# Minibinder mutations against a DUF370 domain-containing protein

A strand-borne phenylalanine stands out in the binding site of the target, a DUF370 domain-containing protein from Bacillota. In the starting model, both a strand and a helix of a 68-residue minibinder rest against it. All structures and binding outcomes here come from computation rather than experiment.

Target sequence: MFLHLGNDKLVPLREVIALFDLTETNAALNNDFLQMAKEAGFMIELTDEPVSCVITDKTIYLSPVSCGTLKARAEKRSWGM

Starting binder: DPDPRLRIVEVRIRDPDTGEETYQEVGRFRHGKMSPGIRRLLKRYLRKLLEQTDDEESKRALRAMLAQ

Each candidate carries mutations in the binder and is compared with the incumbent, the best design so far.

(1) The first candidate has alanine in place of Gly37 and glycine in place of Leu42, both in the helix. Gly37 grazes target Phe42, and Leu42 lightly touches target Ile17, Phe20, Phe33 and Ile55. The predicted effect is strongly negative. No reliable pose emerges, but glycine plausibly destabilizes the helix while removing a nonpolar side chain that faces the target.

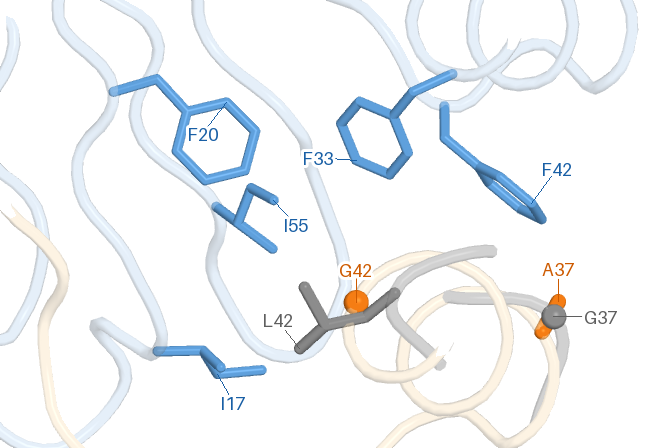
Glycine in place of Leu42 and alanine in place of Gly37 (old side chains gray, new orange), with target Phe20, Phe42 and Ile55 (blue). Throughout, dashed lines are the polar contacts of just the one model drawn; some don't hold up in repeat predictions, and the text doesn't count them.

(2) This candidate puts methionine in place of Phe29, leucine in place of Arg30 and phenylalanine in place of Leu41. In the loop, Phe29 rests on target Ile17 and Arg30 has no stable partner; helical Leu41 lies against target Phe33, Met36, Ala37 and Phe42. The mutations are expected to reduce affinity greatly. The complex cannot be modelled confidently, so the cause remains open.

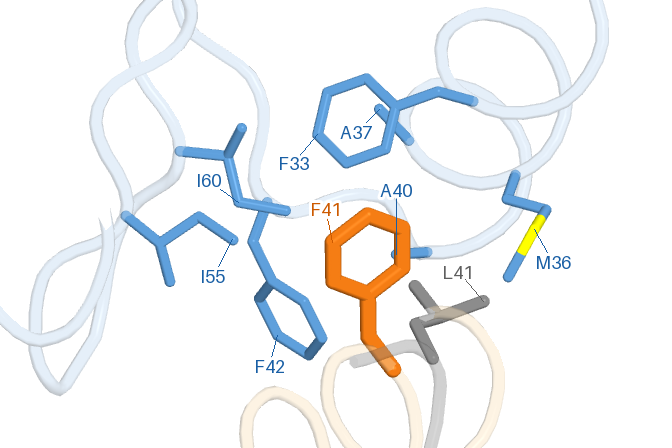
Phenylalanine in place of Leu41, with target Phe33, Met36, Ala37 and Phe42.

(3) Valine in place of Leu6 and aspartate in place of Glu10 shorten two side chains. Loop residue Leu6 contacts target Leu13 and Val16, while Glu10, on the first strand, forms a salt bridge with target Lys71. Predicted affinity is essentially unchanged, and the incumbent stays. Asp10 keeps the bridge, and Val6 loses the nonpolar contacts, which suggests that they contribute little.

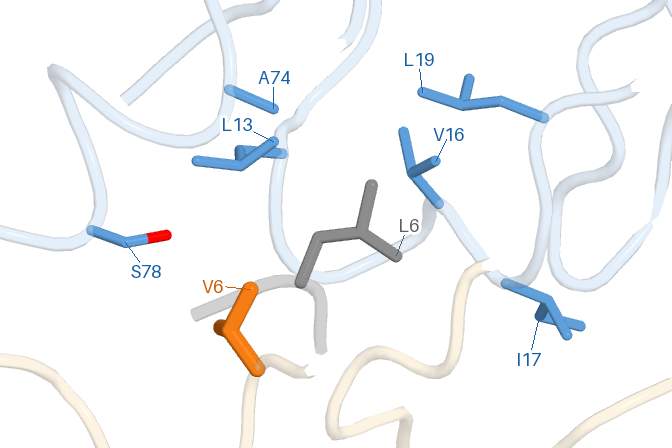
Valine in place of Leu6, with target Leu13 and Val16.

(4) The strands receive glutamate in place of Arg14, serine in place of Glu25 and lysine in place of Arg28. Arg14 has no lasting target contact, Glu25 touches target Cys67 and pairs with Lys71, and Arg28 makes a backbone hydrogen bond with target Ile17. The predicted effect is neutral, and nothing is retained. Ser25 meets target Leu19, while Lys28 only brushes Ile17. New packing elsewhere on target Thr25, Asn26 and Lys71 may offset the lost bonds.

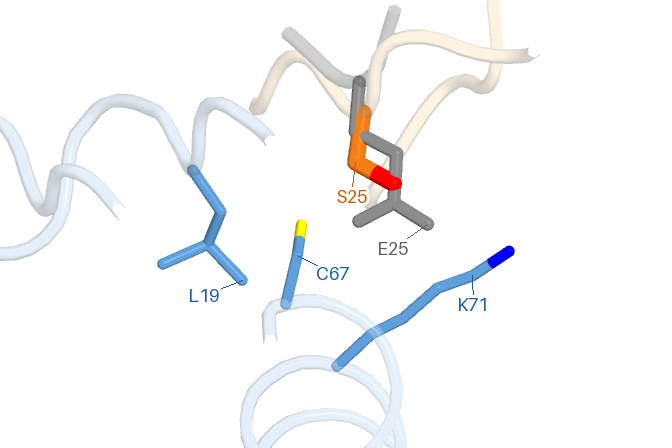
Serine in place of Glu25, with target Leu19, Cys67 and Lys71.

(5) Next come valine in place of Gly27, on the second strand, and tryptophan in place of Leu42. Gly27 bonds to the backbone of target Ile17, and Leu42 skims target Ile17, Phe20, Phe33 and Ile55. The candidate is predicted to bind more tightly and becomes the incumbent. The pose shifts: Val27 lies against target Leu19 and bonds to its backbone, while Trp42 covers target Ala18, Phe20 and Ile55. Hydrogen bonds to target Asn26 appear, and binder Glu10 loses its salt bridge. Valine's preference for strands and tryptophan's broad nonpolar ring may both contribute.

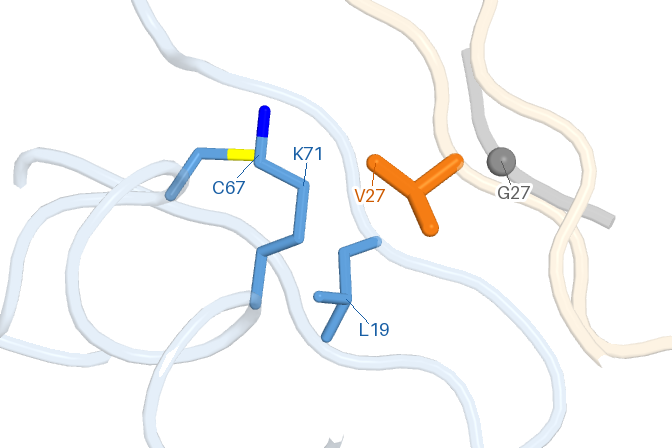
Valine in place of Gly27, with the old binder laid onto the new pose beside target Leu19, Cys67 and Lys71.

(6) Two loops change, with tyrosine in place of Arg5 and tryptophan in place of Phe29. Arg5 has no steady partner; Phe29 now contacts target Val16, Ile17, Leu19 and Ala74 and bonds to the Ile17 backbone. The pair is expected to reduce affinity. Tyr5 reaches target Met81 and Trp29 adds target Ala18, but binder Arg28 and Met34 lose packing, perhaps because the larger ring displaces its neighbours.

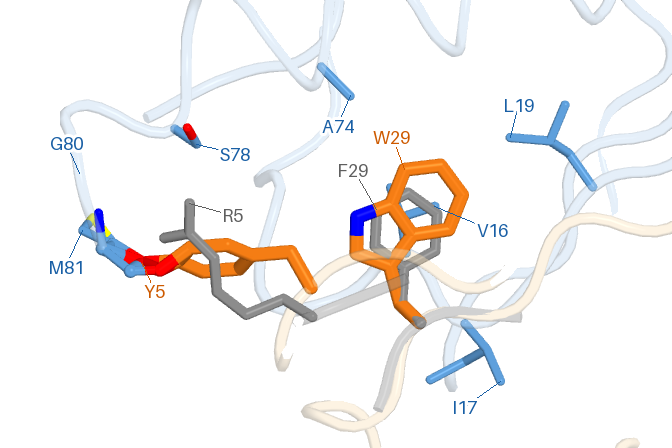
Tryptophan in place of Phe29 and tyrosine in place of Arg5, with target Val16, Ile17, Ala74 and Met81.

(7) This candidate has methionine in place of Val27, which contacts target Leu19, and glutamate in place of Leu41, which contacts target Phe33, Met36, Ala37 and Phe42. It is predicted to bind far more weakly. Met27 extends to target Cys67 and Lys71, but Glu41 loses target Ala37 and Phe42, and binder Glu25 loses its salt bridge and a backbone bond. A charge on that hydrophobic patch is probably costly.

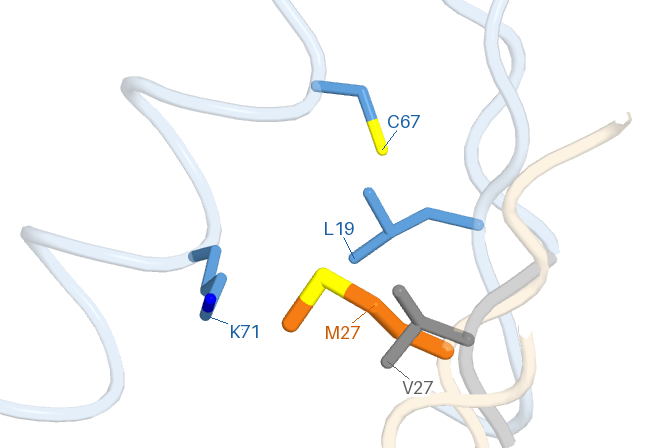
Methionine in place of Val27, with target Leu19, Cys67 and Lys71.

(8) Lysine in place of Arg5 accompanies tyrosine in place of Phe29. Only Phe29 steadily touches the target, at Val16, Ile17, Leu19 and Ala74. The predicted effect is negative. Lys5 stays unengaged, while Tyr29 gains target Leu13 but gives up packing with Ile17 and Leu19, and the second strand loses bonds to target Asp21 and Asn26. The hydroxyl may fit poorly in these nonpolar surroundings.

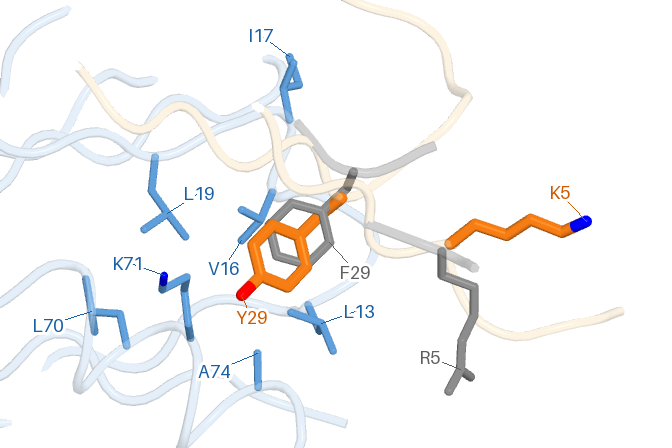
Tyrosine in place of Phe29 and lysine in place of Arg5, with target Leu13, Val16, Ile17 and Leu19.

(9) Tyrosine in place of Phe29 now comes with isoleucine in place of Leu6. Phe29 has the same partners as before, and Leu6 leans on target Glu75. The candidate is predicted to bind more weakly. Ile6 adds target Ala74, but Tyr29 trades packing on target Ile17 for Leu13, and bonds along the second strand again disappear. The repeated pattern points to the shared tyrosine.

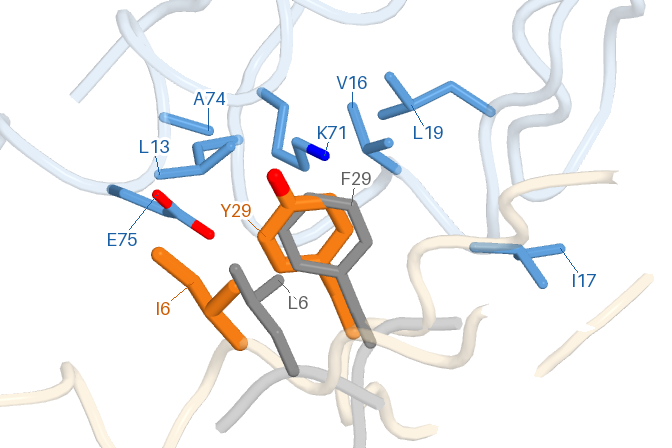
Tyrosine in place of Phe29 and isoleucine in place of Leu6, with target Leu13, Ile17, Ala74 and Glu75.

(10) The loops take glutamate in place of Arg5, threonine in place of Leu6 and alanine in place of Ser35. Arg5 is unengaged, Leu6 touches target Glu75, and Ser35 bonds to target Asp57 through both backbone and side chain. Expected affinity holds level, leaving the incumbent in place. Glu5 finds no partner, Thr6 grazes Glu75, and Ala35 keeps the backbone bond, so the serine hydroxyl seems dispensable.

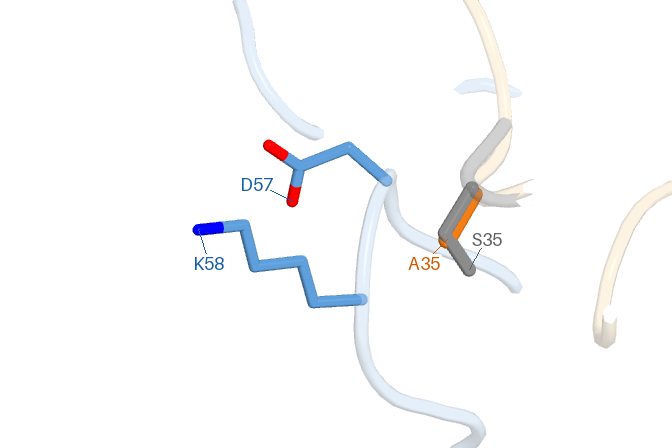
Alanine in place of Ser35, with target Asp57 and Lys58.

(11) The mutations are tyrosine in place of the unengaged Arg5, histidine in place of Gln24 and glutamine in place of Ile38. Strand residue Gln24 hydrogen-bonds to target Asp21, Asn26 and Asn30; helical Ile38 sits against target Phe42, Lys58, Thr59 and Ile60. The set is expected to reduce affinity sharply. Tyr5 makes no steady contact, His24 retains only Asn26, and Gln38 bonds to the backbone of target Thr56 but loses Thr59 and Ile60. Both the broken polar network and the thinner packing could be responsible.

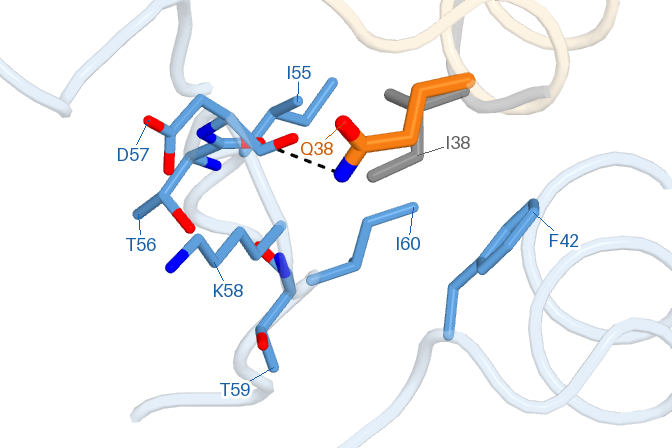
Glutamine in place of Ile38, with target Phe42, Thr56, Thr59 and Ile60.

(12) This candidate carries tyrosine in place of Ile8, serine in place of Val27 and glutamine in place of Leu41. Loop residue Ile8 touches target Lys71, Val27 meets target Leu19, and Leu41 covers target Phe33, Met36, Ala37 and Phe42. The predicted effect is strongly negative. Tyr8 and Ser27 keep those partners, but Gln41 holds only Phe33, and the second strand sheds hydrogen bonds. As with glutamate, polarity at binder position 41 is a likely liability.

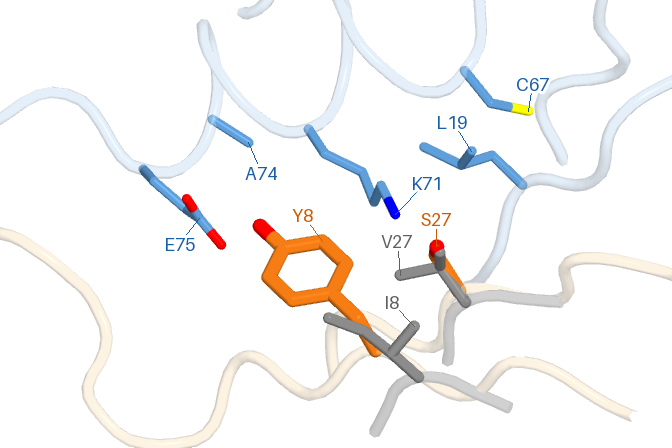
Serine in place of Val27 and tyrosine in place of Ile8, with target Leu19 and Lys71.

(13) Glutamine goes in place of both Asp3, a loop residue against target Trp79, and Lys48, a helix residue against target Leu29. The pair is expected to enhance affinity and is carried forward. Gln3 merely brushes target Arg77, whereas Gln48 keeps Leu29 and adds a hydrogen bond to target Asp32. That bond may explain the gain, although neither mutation is tested alone.

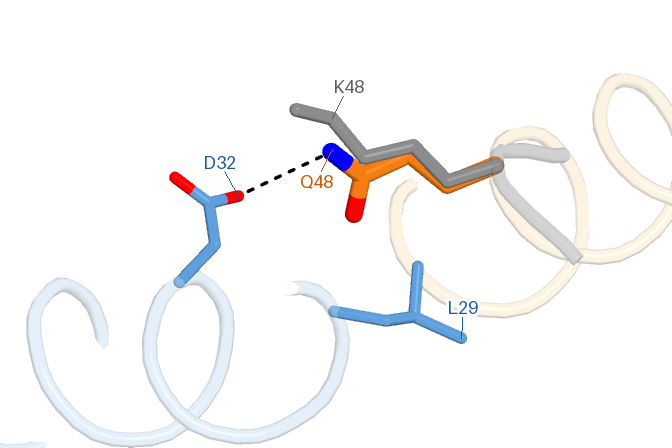
Glutamine in place of Lys48, with target Leu29 and Asp32.

(14) Next are isoleucine in place of Val26, arginine in place of His31 and asparagine in place of Lys33. Strand residue Val26 skims target Leu19 and Phe20; in the loop, His31 has no stable partner and Lys33 grazes target Ile17 and Asp57. Predicted binding is about the same, and the incumbent stands. Ile26 and Arg31 make only glancing contact. Asn33 gains a backbone hydrogen bond to Asp57, possibly balanced by strand bonds lost at target Asp21 and Asn26.

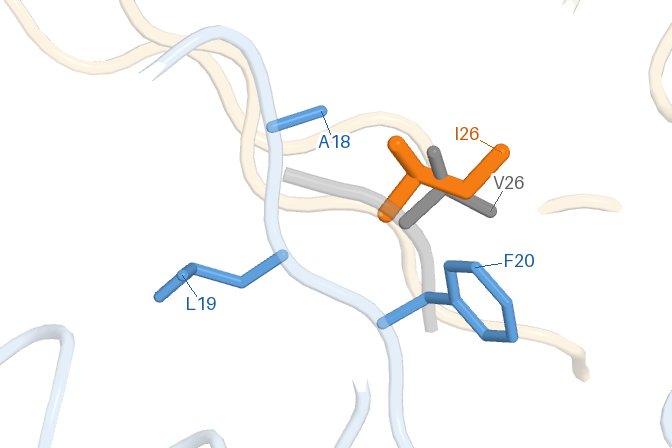
Isoleucine in place of Val26, with target Ala18, Leu19 and Phe20.

(15) Asparagine in place of Lys33 now joins two strand mutations, leucine in place of Ile13 and proline in place of Arg28. Lys33 lightly touches target Ile17 and Asp57, Ile13 grazes target Asn26 and Leu29, and Arg28 rests on target Ile17. The predicted effect is positive, making this the incumbent. Binder Leu13 and Pro28 have only faint contacts, Asn33 again bonds to Asp57, and binder Leu6 and Val27 settle against target Lys71 as its salt bridge to binder Glu25 disappears. Proline may stiffen the end of the strand, but the contacts do not identify a single cause.

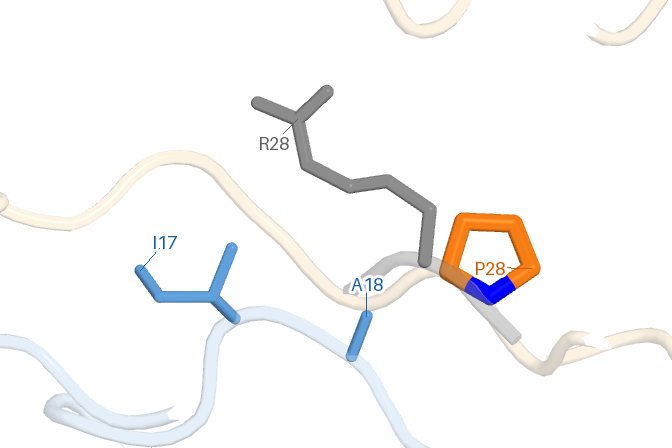
Proline in place of Arg28, with target Ile17 and Ala18.

(16) This candidate has lysine in place of Arg7, tryptophan in place of Phe29 and tyrosine in place of Gln52. Loop residue Arg7 brushes target Lys71, helical Gln52 brushes target Leu29, and Phe29 nestles among target Leu13, Val16, Ile17, Leu19 and Ala74. It is predicted to bind more weakly. Lys7 changes little and Tyr52 lies against Leu29, but Trp29 loses Leu19 and binder Val27 loses Lys71. Tryptophan again appears too bulky here.

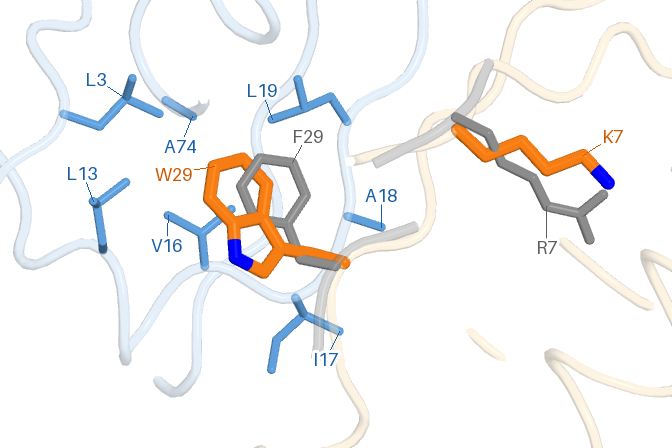
Tryptophan in place of Phe29 and lysine in place of Arg7, with target Leu13, Val16, Leu19 and Ala74.

(17) The mutations are threonine in place of Glu25, arginine in place of His31 and alanine in place of Glu51. Glu25 pairs its backbone with target Asp21 despite their like charges, His31 grazes target Arg14 and Ile17, and helical Glu51 has no steady partner. The predicted effect is neutral, and the incumbent remains. Thr25 keeps the backbone bonds, Arg31 and Ala51 stay peripheral, and binder Arg30 engages target Arg14 and Ile17. Removing the charge repulsion apparently brings little.

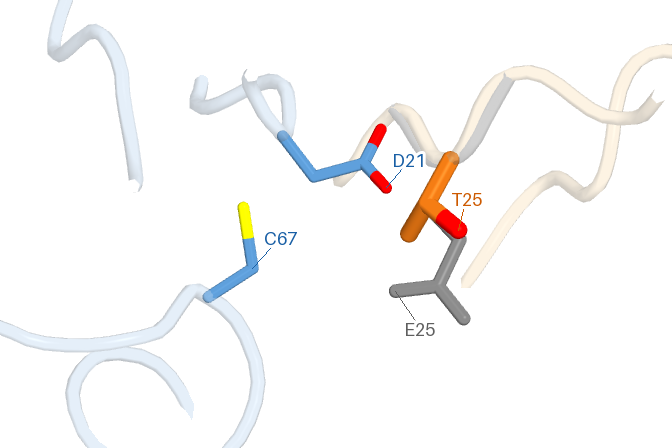
Threonine in place of Glu25, with target Asp21 and Cys67.

The best design overall is candidate 15, which combines Gln3, Leu13, Val27, Pro28, Asn33, Trp42 and Gln48. Its interface is modelled with confidence, and it is predicted to bind far more tightly than the starting binder.

Final binder: DPQPRLRIVEVRLRDPDTGEETYQEVVPFRHGNMSPGIRRLWKRYLRQLLEQTDDEESKRALRAMLAQ

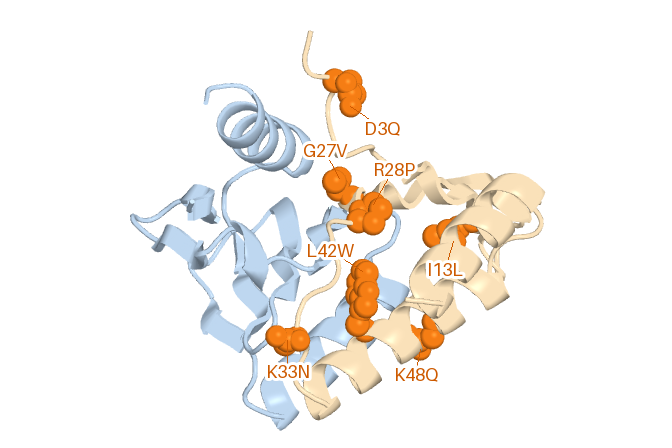
The final complex, with the target pale blue, the binder pale orange and side chains that differ from the start as orange spheres.

The predictions favor a binder whose backbone pairs with target Ile17, Leu19 and Asp21. Along that stretch they favor glutamine at binder position 24 for hydrogen bonds to target Asp21, Asn26 and Asn30, valine at 27 against target Leu19, and phenylalanine at 29 in the nonpolar pocket around target Val16 and Ala74. In the following loop, the contacts with target Asp57 run largely through backbone bonds.

On the binder helix, the models favor hydrophobic Ile38 and Leu41 around target Phe42, aromatic Trp42 and the unvaried Tyr45 against target Phe20, and a hydrogen-bonding Gln48 beside target Asp32. They disfavor tyrosine or tryptophan at binder position 29, polar residues at 38 or 41, glycine at 42, and possibly methionine at 29 or phenylalanine at 41. Because every candidate combines mutations, each of these preferences remains an inference.